The target is cytochrome c from Gammaproteobacteria: MKKQTLLGTLLGLSLLSSATVAHIEQSEPLQSLRQSYFALLGMTFGPMGDMVKGKIEWDNALFTTWANDLNHAAQFGVERGFAPGSDKGMTRAKPNIWSNMDDFQSKLDNFRAAAANLADIAAEGDPAASREQFVATGGTCKACHDEYKSKDYLY

The starting design is a minibinder of 87 residues: EAELLAKLDAEERRRLRSFMRTAADILGALKALGFSQEDYDDAYSLIRRLIHTNAAVYFKQKGDPEGATAFIRLADKYLGEIDRALN

Predicted complex (target, then binder):
């Protein structure tokens, strides 16, 4: 809580002076990596979902751009953020990840495979096929979230 | 910068701050954990593209091209400040 409030203050100050940004610190860098990875996925998956639901007009080139970005982000080595003992602090990651790493890895691999396939299908330009694979990719996200993501966190 | 911020409503400024916090957290974590410069540069480019495309869609639907320009210019300015602070 206090570090995120302070970080927000530092970002506000750095928007006025670049010298003050030099002191941005990560007290729990592994937790920060994990949370940032999933935020990055949301920056792609969220708008793609809006397009699938019709909240954003379908644009195949843009959907393909976001599908490629999702796939790129998915390949990022987030496993480094789940090292033993990294379950401390404010986190939405359930502790059972650290006792079930093989299953967690399997679910992560399924997500990565689905995201790669989504990028391939999006590039082919068929909106129906893209929507279908988008839903399948969301299923892999849900499978991991249902097992390993807590409902609440406090920052 | 104050002139650009004035072109955004409160929710748009909140979203800009949220994007910048996310960017600082991602890029900062990569540096703290000793990721390669290639990984850092890839993340930087990805974040910038995502912010730009999300802003473009939002402001197009709103019919506010001045807001789009202001949002994107501020985001690029702040990303540059984060990058300089980390490197």
């Amino acid at each position: 809580m206090k570090k995120q409030t302070l970080l927000g203050t530092l970002l506000g100050l750095s928007l006025l002076s670049s010298a003050t940004v030099a002191h941005i610190e990560q007290s729990e860098p592994l937790q920060s990596l994990r949370q940032s990875y999933f935020a990055l996925l949301g920056m792609t998956f969220g708008p793609m979902g809006d397009m699938v639901k019709g909240k954003i007009e379908w644009d195949n080139a843009l959907f393909t751009t976001w599908a490629n970005d999702l796939n790129h982000a998915a390949q990022f080595g987030v496993e480094r953020g789940f090292a033993p003992g990294s379950d401390k602090g404010m986190t939405r990651a359930k502790p059972n990840i650290w006792s079930n790493m093989d299953d967690f890895q399997s679910k992560l691999d399924n997500f990565r495979a689905a995201a790669a396939n989504l990028a391939d299908i999006a590039a082919e330009g068929d909106p129906a096929a893209s929507r279908e694979q988008f839903v399948a990719t969301g299923g892999t996200c849900k499978a991991c979230h249902d097992e390993y993501k807590s409902k609440d966190y406090l920052y | 910068e104050a002139e650009l911020l004035a072109k955004l409503d409160a929710e748009e400024r909140r979203r800009l701050r949220s994007f910048m916090r996310t960017a600082a957290d991602i890029l900062g974590a990569l540096k703290a954990l000793g990721f390669s410069q290639e990984d850092y540069d890839d993340a930087y480019s990805l974040i910038r593209r995502l912010i730009h495309t999300n802003a473009a869609v939002y402001f197009k639907q709103k019919g506010d091209p001045e807001g789009a320009t202001a949002f994107i210019r501020l985001a690029d300015k702040y990303l540059g400040e984060i990058d300089r602070a980390l490197n």

The site is largely helical. The target's Leu33, Leu40, Met43 and Trp66 offer a nonpolar surface, accompanied by polar groups such as Ser36, Asp69 and His72. The binder meets it mainly with its second and third helices. All structures and binding outcomes described here are computed predictions, and none comes from an experiment. Each candidate is compared with the baseline, meaning the best design up to that point.

## Candidate 1: positions 25 and 50

Once the binder has asparagine in place of Asp25 and isoleucine in place of Leu50, predicted affinity is essentially unchanged. Either residue at 25 only grazes the target. Isoleucine keeps leucine's contacts with target Met43, Thr44 and Asp69 and adds Leu40, while the binder shifts position. The starting design remains the baseline.

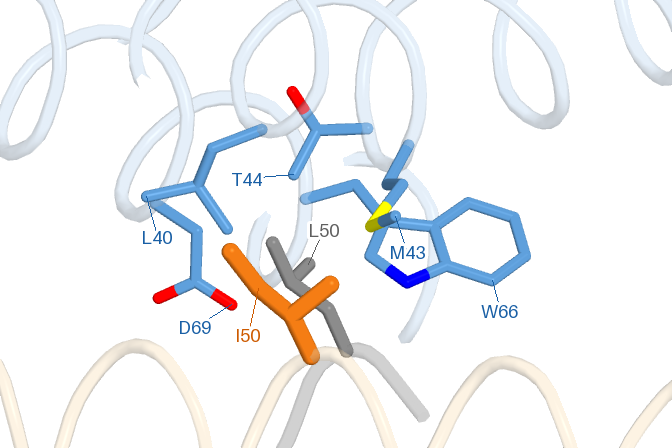
Isoleucine (orange) in place of binder Leu50 (gray), with target Leu40, Met43, Thr44, Trp66 and Asp69 in blue. These views use one predicted model apiece and draw its polar contacts as dashes; only those that persist from model to model count as bonds in the text.

## Candidate 2: position 50

In terms of modelled binding, isoleucine in place of Leu50 alone is neither a gain nor a loss. It again reaches target Leu40, while binder Ala29 loses its packing on target Ser32. The two isomers appear to fill this space about equally well, and the change is not kept.

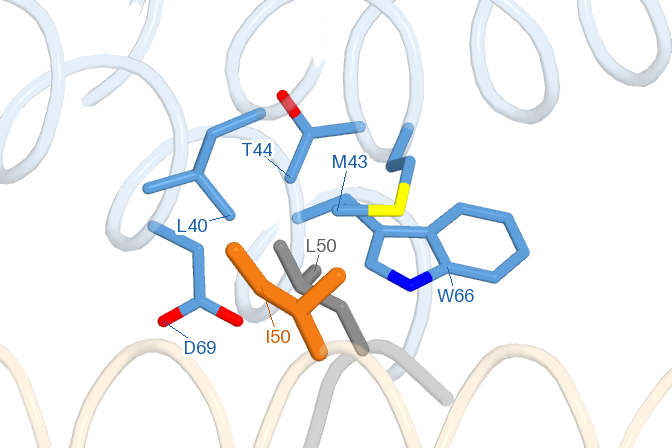
Isoleucine in place of binder Leu50, among target Leu40, Met43, Thr44 and Asp69.

## Candidate 3: positions 50 and 54

In silico, aspartate in place of Leu50 with glutamate in place of Asn54 should lower affinity sharply. In the baseline, the leucine lies against target Met43, Thr44 and Asp69, and the asparagine hydrogen-bonds to the backbone of Met43. The candidate yields no reliable bound structure, so its contacts are unknown. Plausibly, the carboxylates are costly to bury and are repelled by target Asp69, and neither can donate the hydrogen bond.

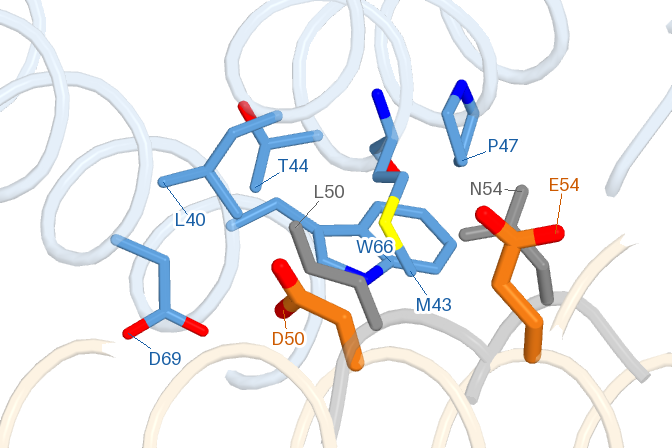
Aspartate and glutamate in place of binder Leu50 and Asn54, with target Met43, Thr44, Trp66 and Asp69.

## Candidate 4: position 26

Here is the call for leucine in place of Ile26: predicted binding is up. Isoleucine packs against target Ser36 and Leu40, with a backbone hydrogen bond to Ser36; leucine retains only the Ser36 packing. The binder resettles, however, bringing its Thr22 onto target Ser36 and its Ile47 onto target Met43. The benefit may come from this new seating, or from leucine suiting a helix better than a residue branched at the beta carbon. This becomes the baseline.

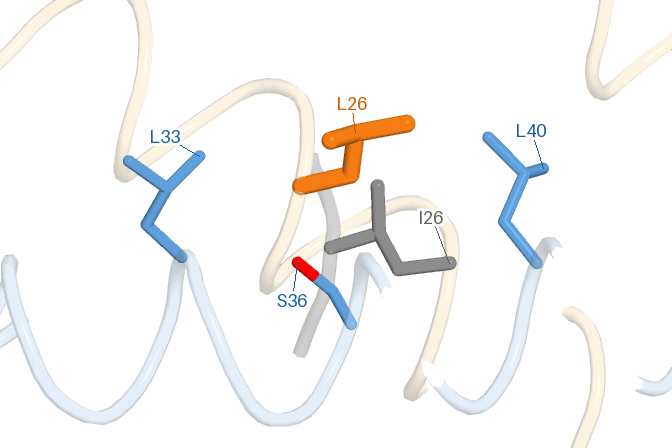
Leucine in place of binder Ile26, beside target Leu33, Ser36 and Leu40.

## Candidate 5: positions 19 and 85

It would seem that tryptophan in place of both Phe19 and Ala85 leaves predicted affinity where it was. At 19 the larger ring rests on target Met43, as phenylalanine does. At 85, where alanine has no lasting contact, it merely brushes target Glu25. The added bulk finds little new surface and is not retained.

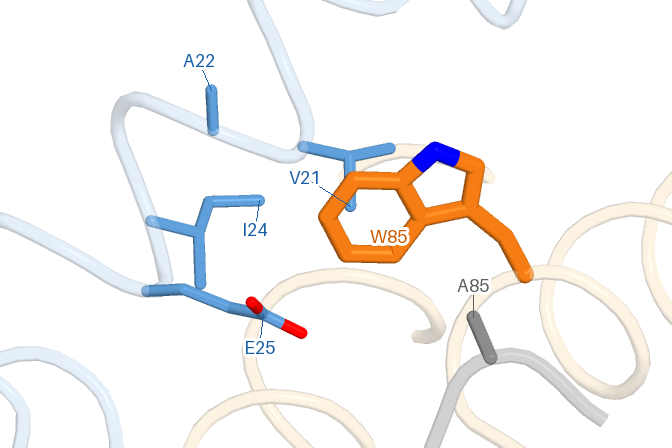
Tryptophan in place of binder Ala85, near target Val21, Ile24 and Glu25.

## Candidate 6: positions 25 and 33

With leucine in place of Asp25 and valine in place of Leu33, affinity is expected to stay about the same. Position 25 goes from glancing contacts to packing against target Ile24. Valine keeps target Pro29 and Leu30 but exchanges target Leu33 for Arg80, where it also makes a backbone hydrogen bond. Gains and losses across the interface apparently cancel, and the baseline stands.

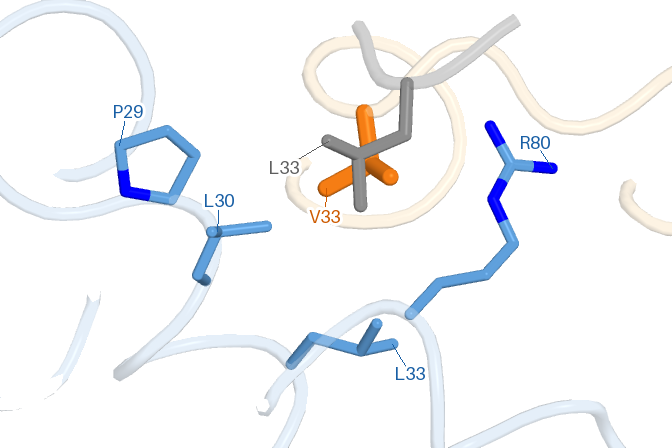
Valine in place of binder Leu33, with target Pro29, Leu30, Leu33 and Arg80.

## Candidate 7: positions 22 and 26

In terms of predicted binding, isoleucine in place of Thr22 with phenylalanine in place of Leu26 is an improvement over the baseline. Both old residues pack only against target Ser36. With the binder repositioned, isoleucine reaches target Ala39, Met43 and Tyr155, and the phenyl ring spreads across target Leu33, Ser36, Tyr37, Leu40 and Phe76. Greater burial of nonpolar surface is the likely reason, though the credit cannot be divided. Both changes are carried forward.

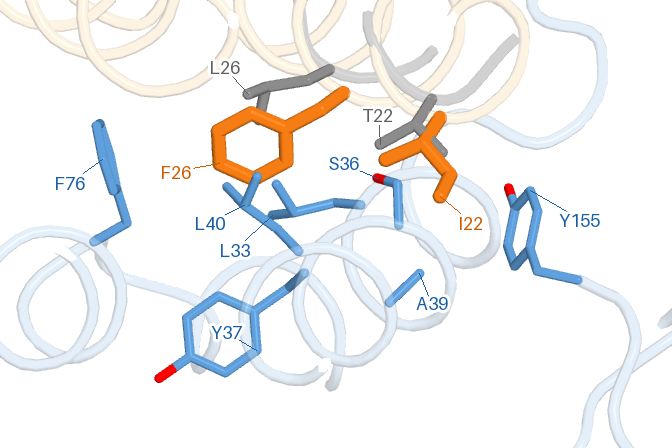
Isoleucine and phenylalanine in place of binder Thr22 and Leu26, among target Leu33, Ser36, Tyr37, Leu40, Phe76 and Tyr155.

## Candidate 8: positions 17 and 81

In silico, lysine in place of Arg17 with arginine in place of Glu81 should weaken binding greatly. The original arginine leans on target Leu13 and the glutamate grazes target Ser17, whereas neither replacement holds a contact. The binder moves, and its Arg21, Ile22 and Asp25 all leave target Tyr155. These peripheral losses do not readily explain so large a drop.

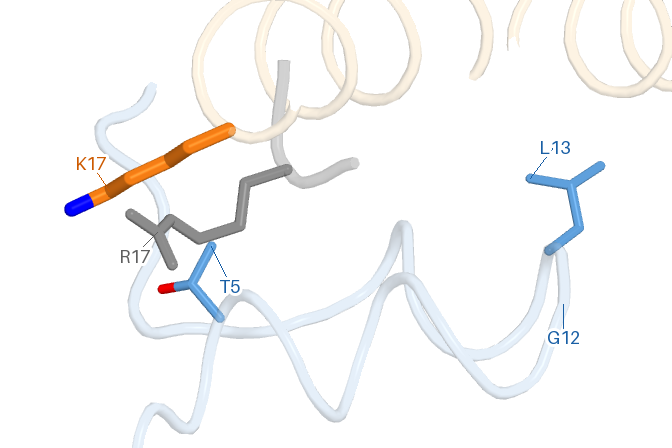
Lysine in place of binder Arg17, near target Thr5, Gly12 and Leu13.

## Candidate 9: position 50

The call for tyrosine in place of Leu50 is that computed binding is down. Tyrosine keeps target Met43, Thr44 and Asp69 but loses Leu40. The binder shifts, and its Asn54 no longer bonds to the backbone of target Met43. The phenol ring is probably too large for a space that accepts leucine or isoleucine.

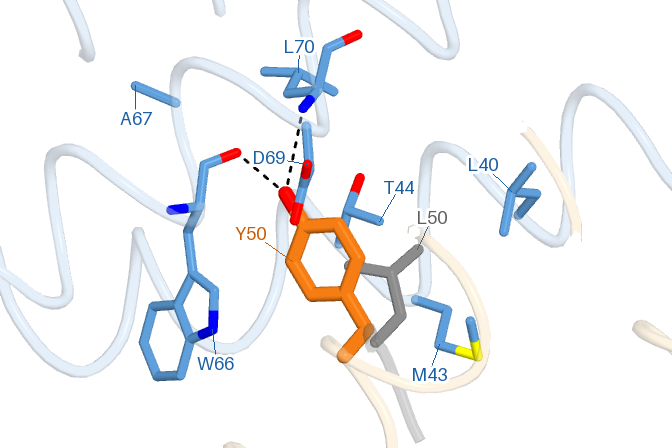
Tyrosine in place of binder Leu50, among target Leu40, Met43, Thr44, Trp66 and Asp69.

## Candidate 10: positions 1 and 51

Leucine in place of Glu1 and methionine in place of Ile51 seem to leave modelled affinity where it was. Position 1 has no stable partner in either form, and position 51 only skims target Met43. The contacts with target Tyr155 disappear without evident cost, which suggests that they contribute little. Neither change is kept.

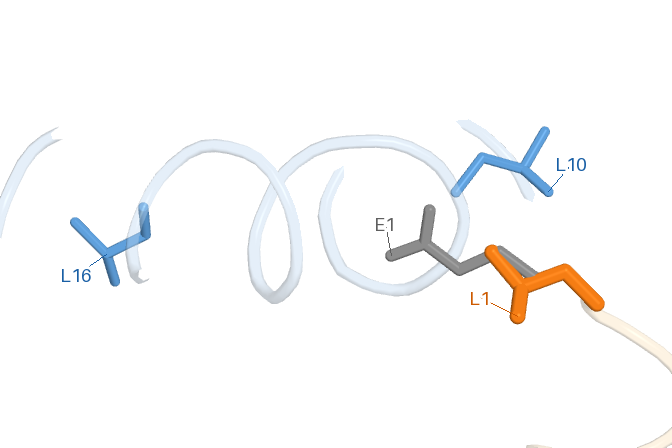
Leucine in place of binder Glu1, with target Leu10 and Leu16.

## Candidate 11: positions 25 and 29

Once asparagine is in place of Asp25 and serine in place of Ala29, predicted affinity is about the same. Position 25 trades a hydrogen bond to target Tyr155 for a backbone hydrogen bond with target Ser32. Serine, still small, sits against target Ser32 and Leu33 just as alanine does. The baseline stays.

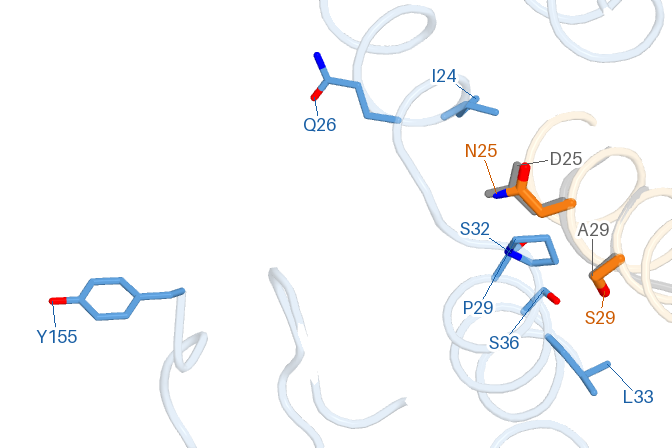
Asparagine and serine in place of binder Asp25 and Ala29, near target Ser32, Leu33 and Tyr155.

## Candidate 12: positions 20 and 54

For computed binding, arginine in place of Met20 with glycine in place of Asn54 is a step backward. Neither residue at 20 engages the target steadily. Glycine gives up the hydrogen bond to the backbone of target Met43, and its flexibility tends to destabilize helices. That makes position 54 the likelier cause, although the pair does not isolate it.

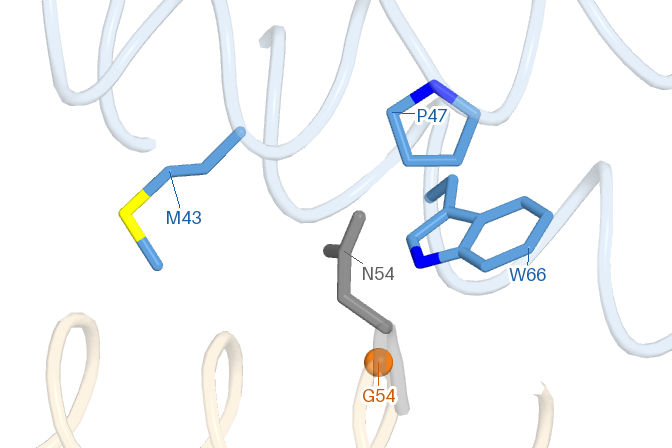
Glycine in place of binder Asn54, beside target Met43, Pro47 and Trp66.

## Candidate 13: positions 61 and 81

In silico, aspartate in place of Gln61 and leucine in place of Glu81 should not appreciably alter affinity. Glutamine's hydrogen bond to the backbone of target Lys55 is lost, as is glutamate's light touch on target Ser17, and nothing replaces them. Polar contacts at the rim may be worth little because water can satisfy the same groups. The baseline is retained.

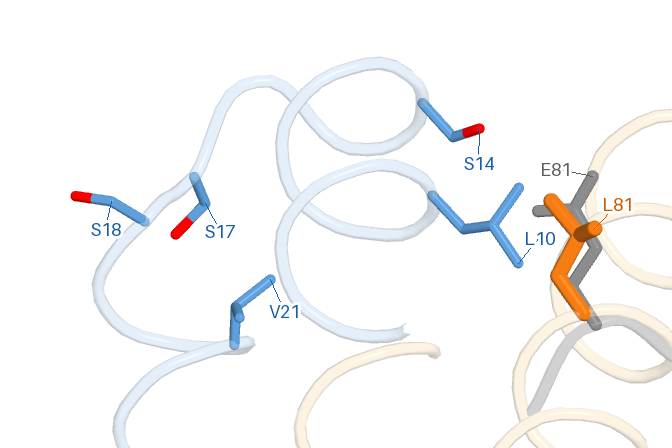
Leucine in place of binder Glu81, near target Ser14, Ser17, Ser18 and Val21.

## Candidate 14: positions 19 and 26

Here is the call for proline in place of Phe19 and valine in place of Phe26: predicted binding is far down. Proline scarcely reaches target Met43, on which the old ring rests. Valine keeps target Ser36 but abandons Leu33, Tyr37, Leu40 and Phe76. Both the lost packing and proline's tendency to disrupt a helix could contribute.

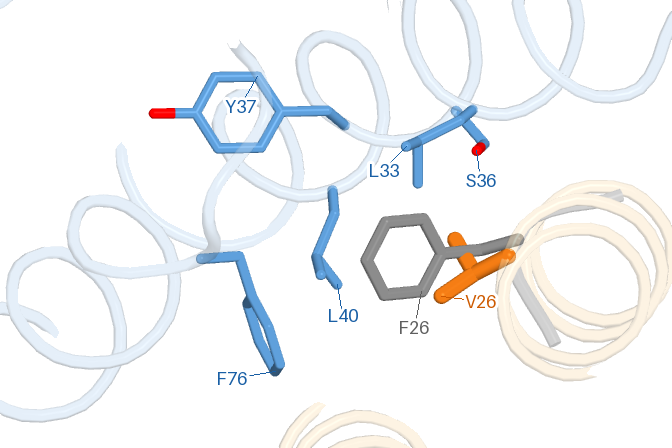
Valine in place of binder Phe26, with target Leu33, Ser36, Tyr37, Leu40 and Phe76.

## Candidate 15: position 19

It would seem that isoleucine in place of Phe19 leaves computed affinity level. Packing against target Met43 fades to a light touch and the contacts with target Tyr155 go, but binder Leu46 gains target Leu40 and His72, and binder Phe35 gains target Gly77. A ring at 19 therefore appears dispensable, perhaps because other contacts compensate. The change is not adopted.

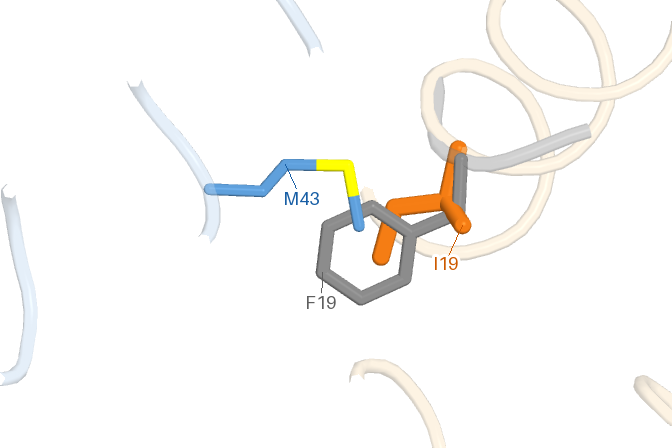
Isoleucine in place of binder Phe19, beside target Met43.

## Candidate 16: positions 19 and 50

Once the sequence has tyrosine in place of Phe19 and isoleucine in place of Leu50, affinity is predicted to be higher. Each keeps its predecessor's target partners: Met43 for position 19, and Leu40, Met43, Thr44 and Asp69 for position 50. Elsewhere, binder Asp42 gains a hydrogen bond to target His72 and packing on target Phe76, and binder Leu46 meets the same histidine. Binder Thr53 loses its contact with target Leu62 and its hydrogen bond to target Trp66.

A better fit around target His72 may account for the gain. Isoleucine at 50 is neutral in the starting design and tyrosine at 19 has no separate test, so neither earns the credit alone. Both enter the baseline.

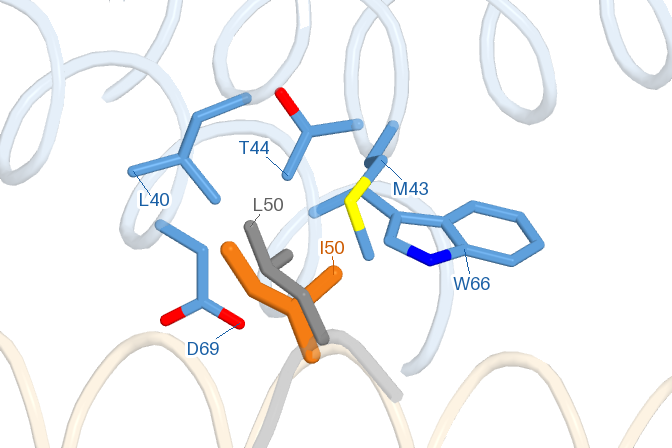
Isoleucine in place of binder Leu50, with target Leu40, Met43, Thr44, Trp66 and Asp69.

## Candidate 17: position 46

In terms of predicted binding, histidine in place of Leu46 falls behind the baseline. It preserves leucine's packing against target Asp69, His72 and Ala73 and adds a hydrogen bond to the Asp69 backbone. However, binder Asp42 stops packing on target His72, and target Phe76 exchanges binder Asp42 and Ala43 for Leu30 and Phe35. The new bond may not repay the cost of burying a polar ring.

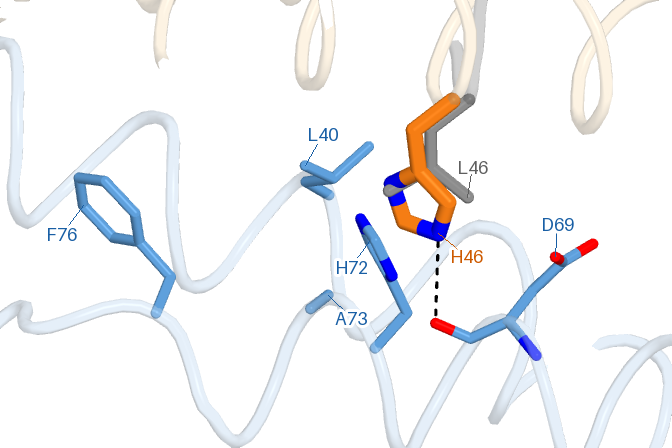
Histidine in place of binder Leu46, among target Asp69, His72, Ala73 and Phe76.

## Candidate 18: position 43

In silico, isoleucine in place of Ala43 should leave affinity much as it is. Both residues lie against target Phe76. That ring gains binder Leu30 and Phe35 as neighbours and loses Asp42, while binder Leu46 reaches target Leu40. The larger side chain seems to rearrange the packing without improving it, and it is not kept.

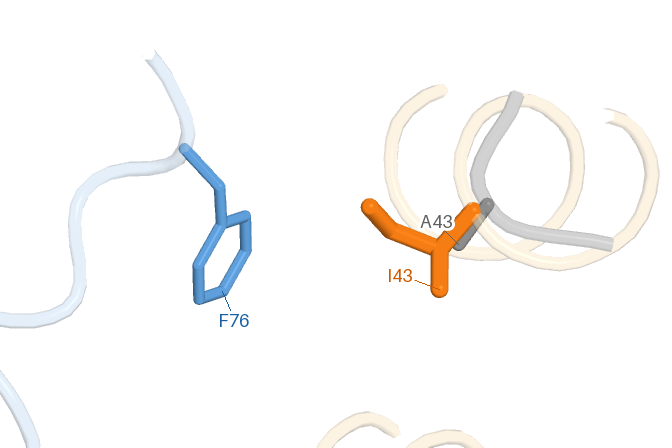
Isoleucine in place of binder Ala43, against target Phe76.

## The resulting design

The best design overall is candidate 16: EAELLAKLDAEERRRLRSYMRIAADFLGALKALGFSQEDYDDAYSLIRRIIHTNAAVYFKQKGDPEGATAFIRLADKYLGEIDRALN

It carries tyrosine in place of Phe19, isoleucine in place of Thr22, phenylalanine in place of Ile26 and isoleucine in place of Leu50. It is predicted to bind far better than the starting design, and its interface is modelled with confidence.

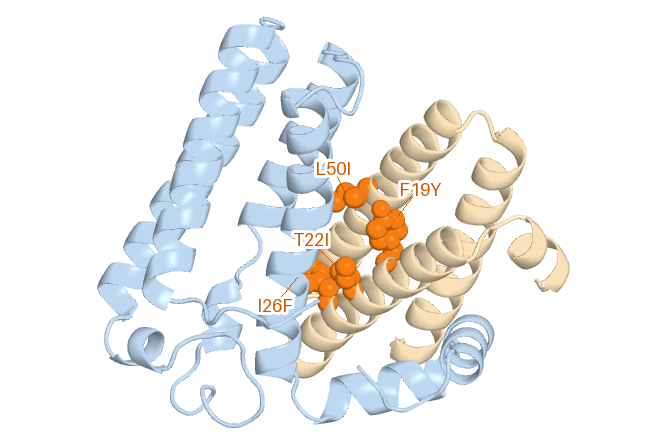
The whole complex, with the target pale blue, the binder pale orange and the side chains that differ from the start as orange spheres.

## What the target wants

The predictions favor a nonpolar binder face centred on target Leu40 and Met43. On the binder's second helix, that means isoleucine at 22 together with phenylalanine at 26, whose ring extends to target Leu33, Tyr37 and Phe76. On the third, it means leucine at 46 and a medium aliphatic residue at 50, best as isoleucine paired with tyrosine at 19. Asparagine at 54 is worth keeping for its hydrogen bond to the target backbone. Binder Arg49 forms a salt bridge with target Asp69, although no candidate tests its value.

Binder positions 25, 43, 61 and 85 tolerate the replacements tried, and contacts with target Tyr155 appear optional. The predictions disfavor tyrosine at 50 and histidine at 46. They also warn against four pairs whose members cannot be blamed separately: acids at 50 and 54, arginine at 20 with glycine at 54, proline at 19 with valine at 26, and lysine at 17 with arginine at 81.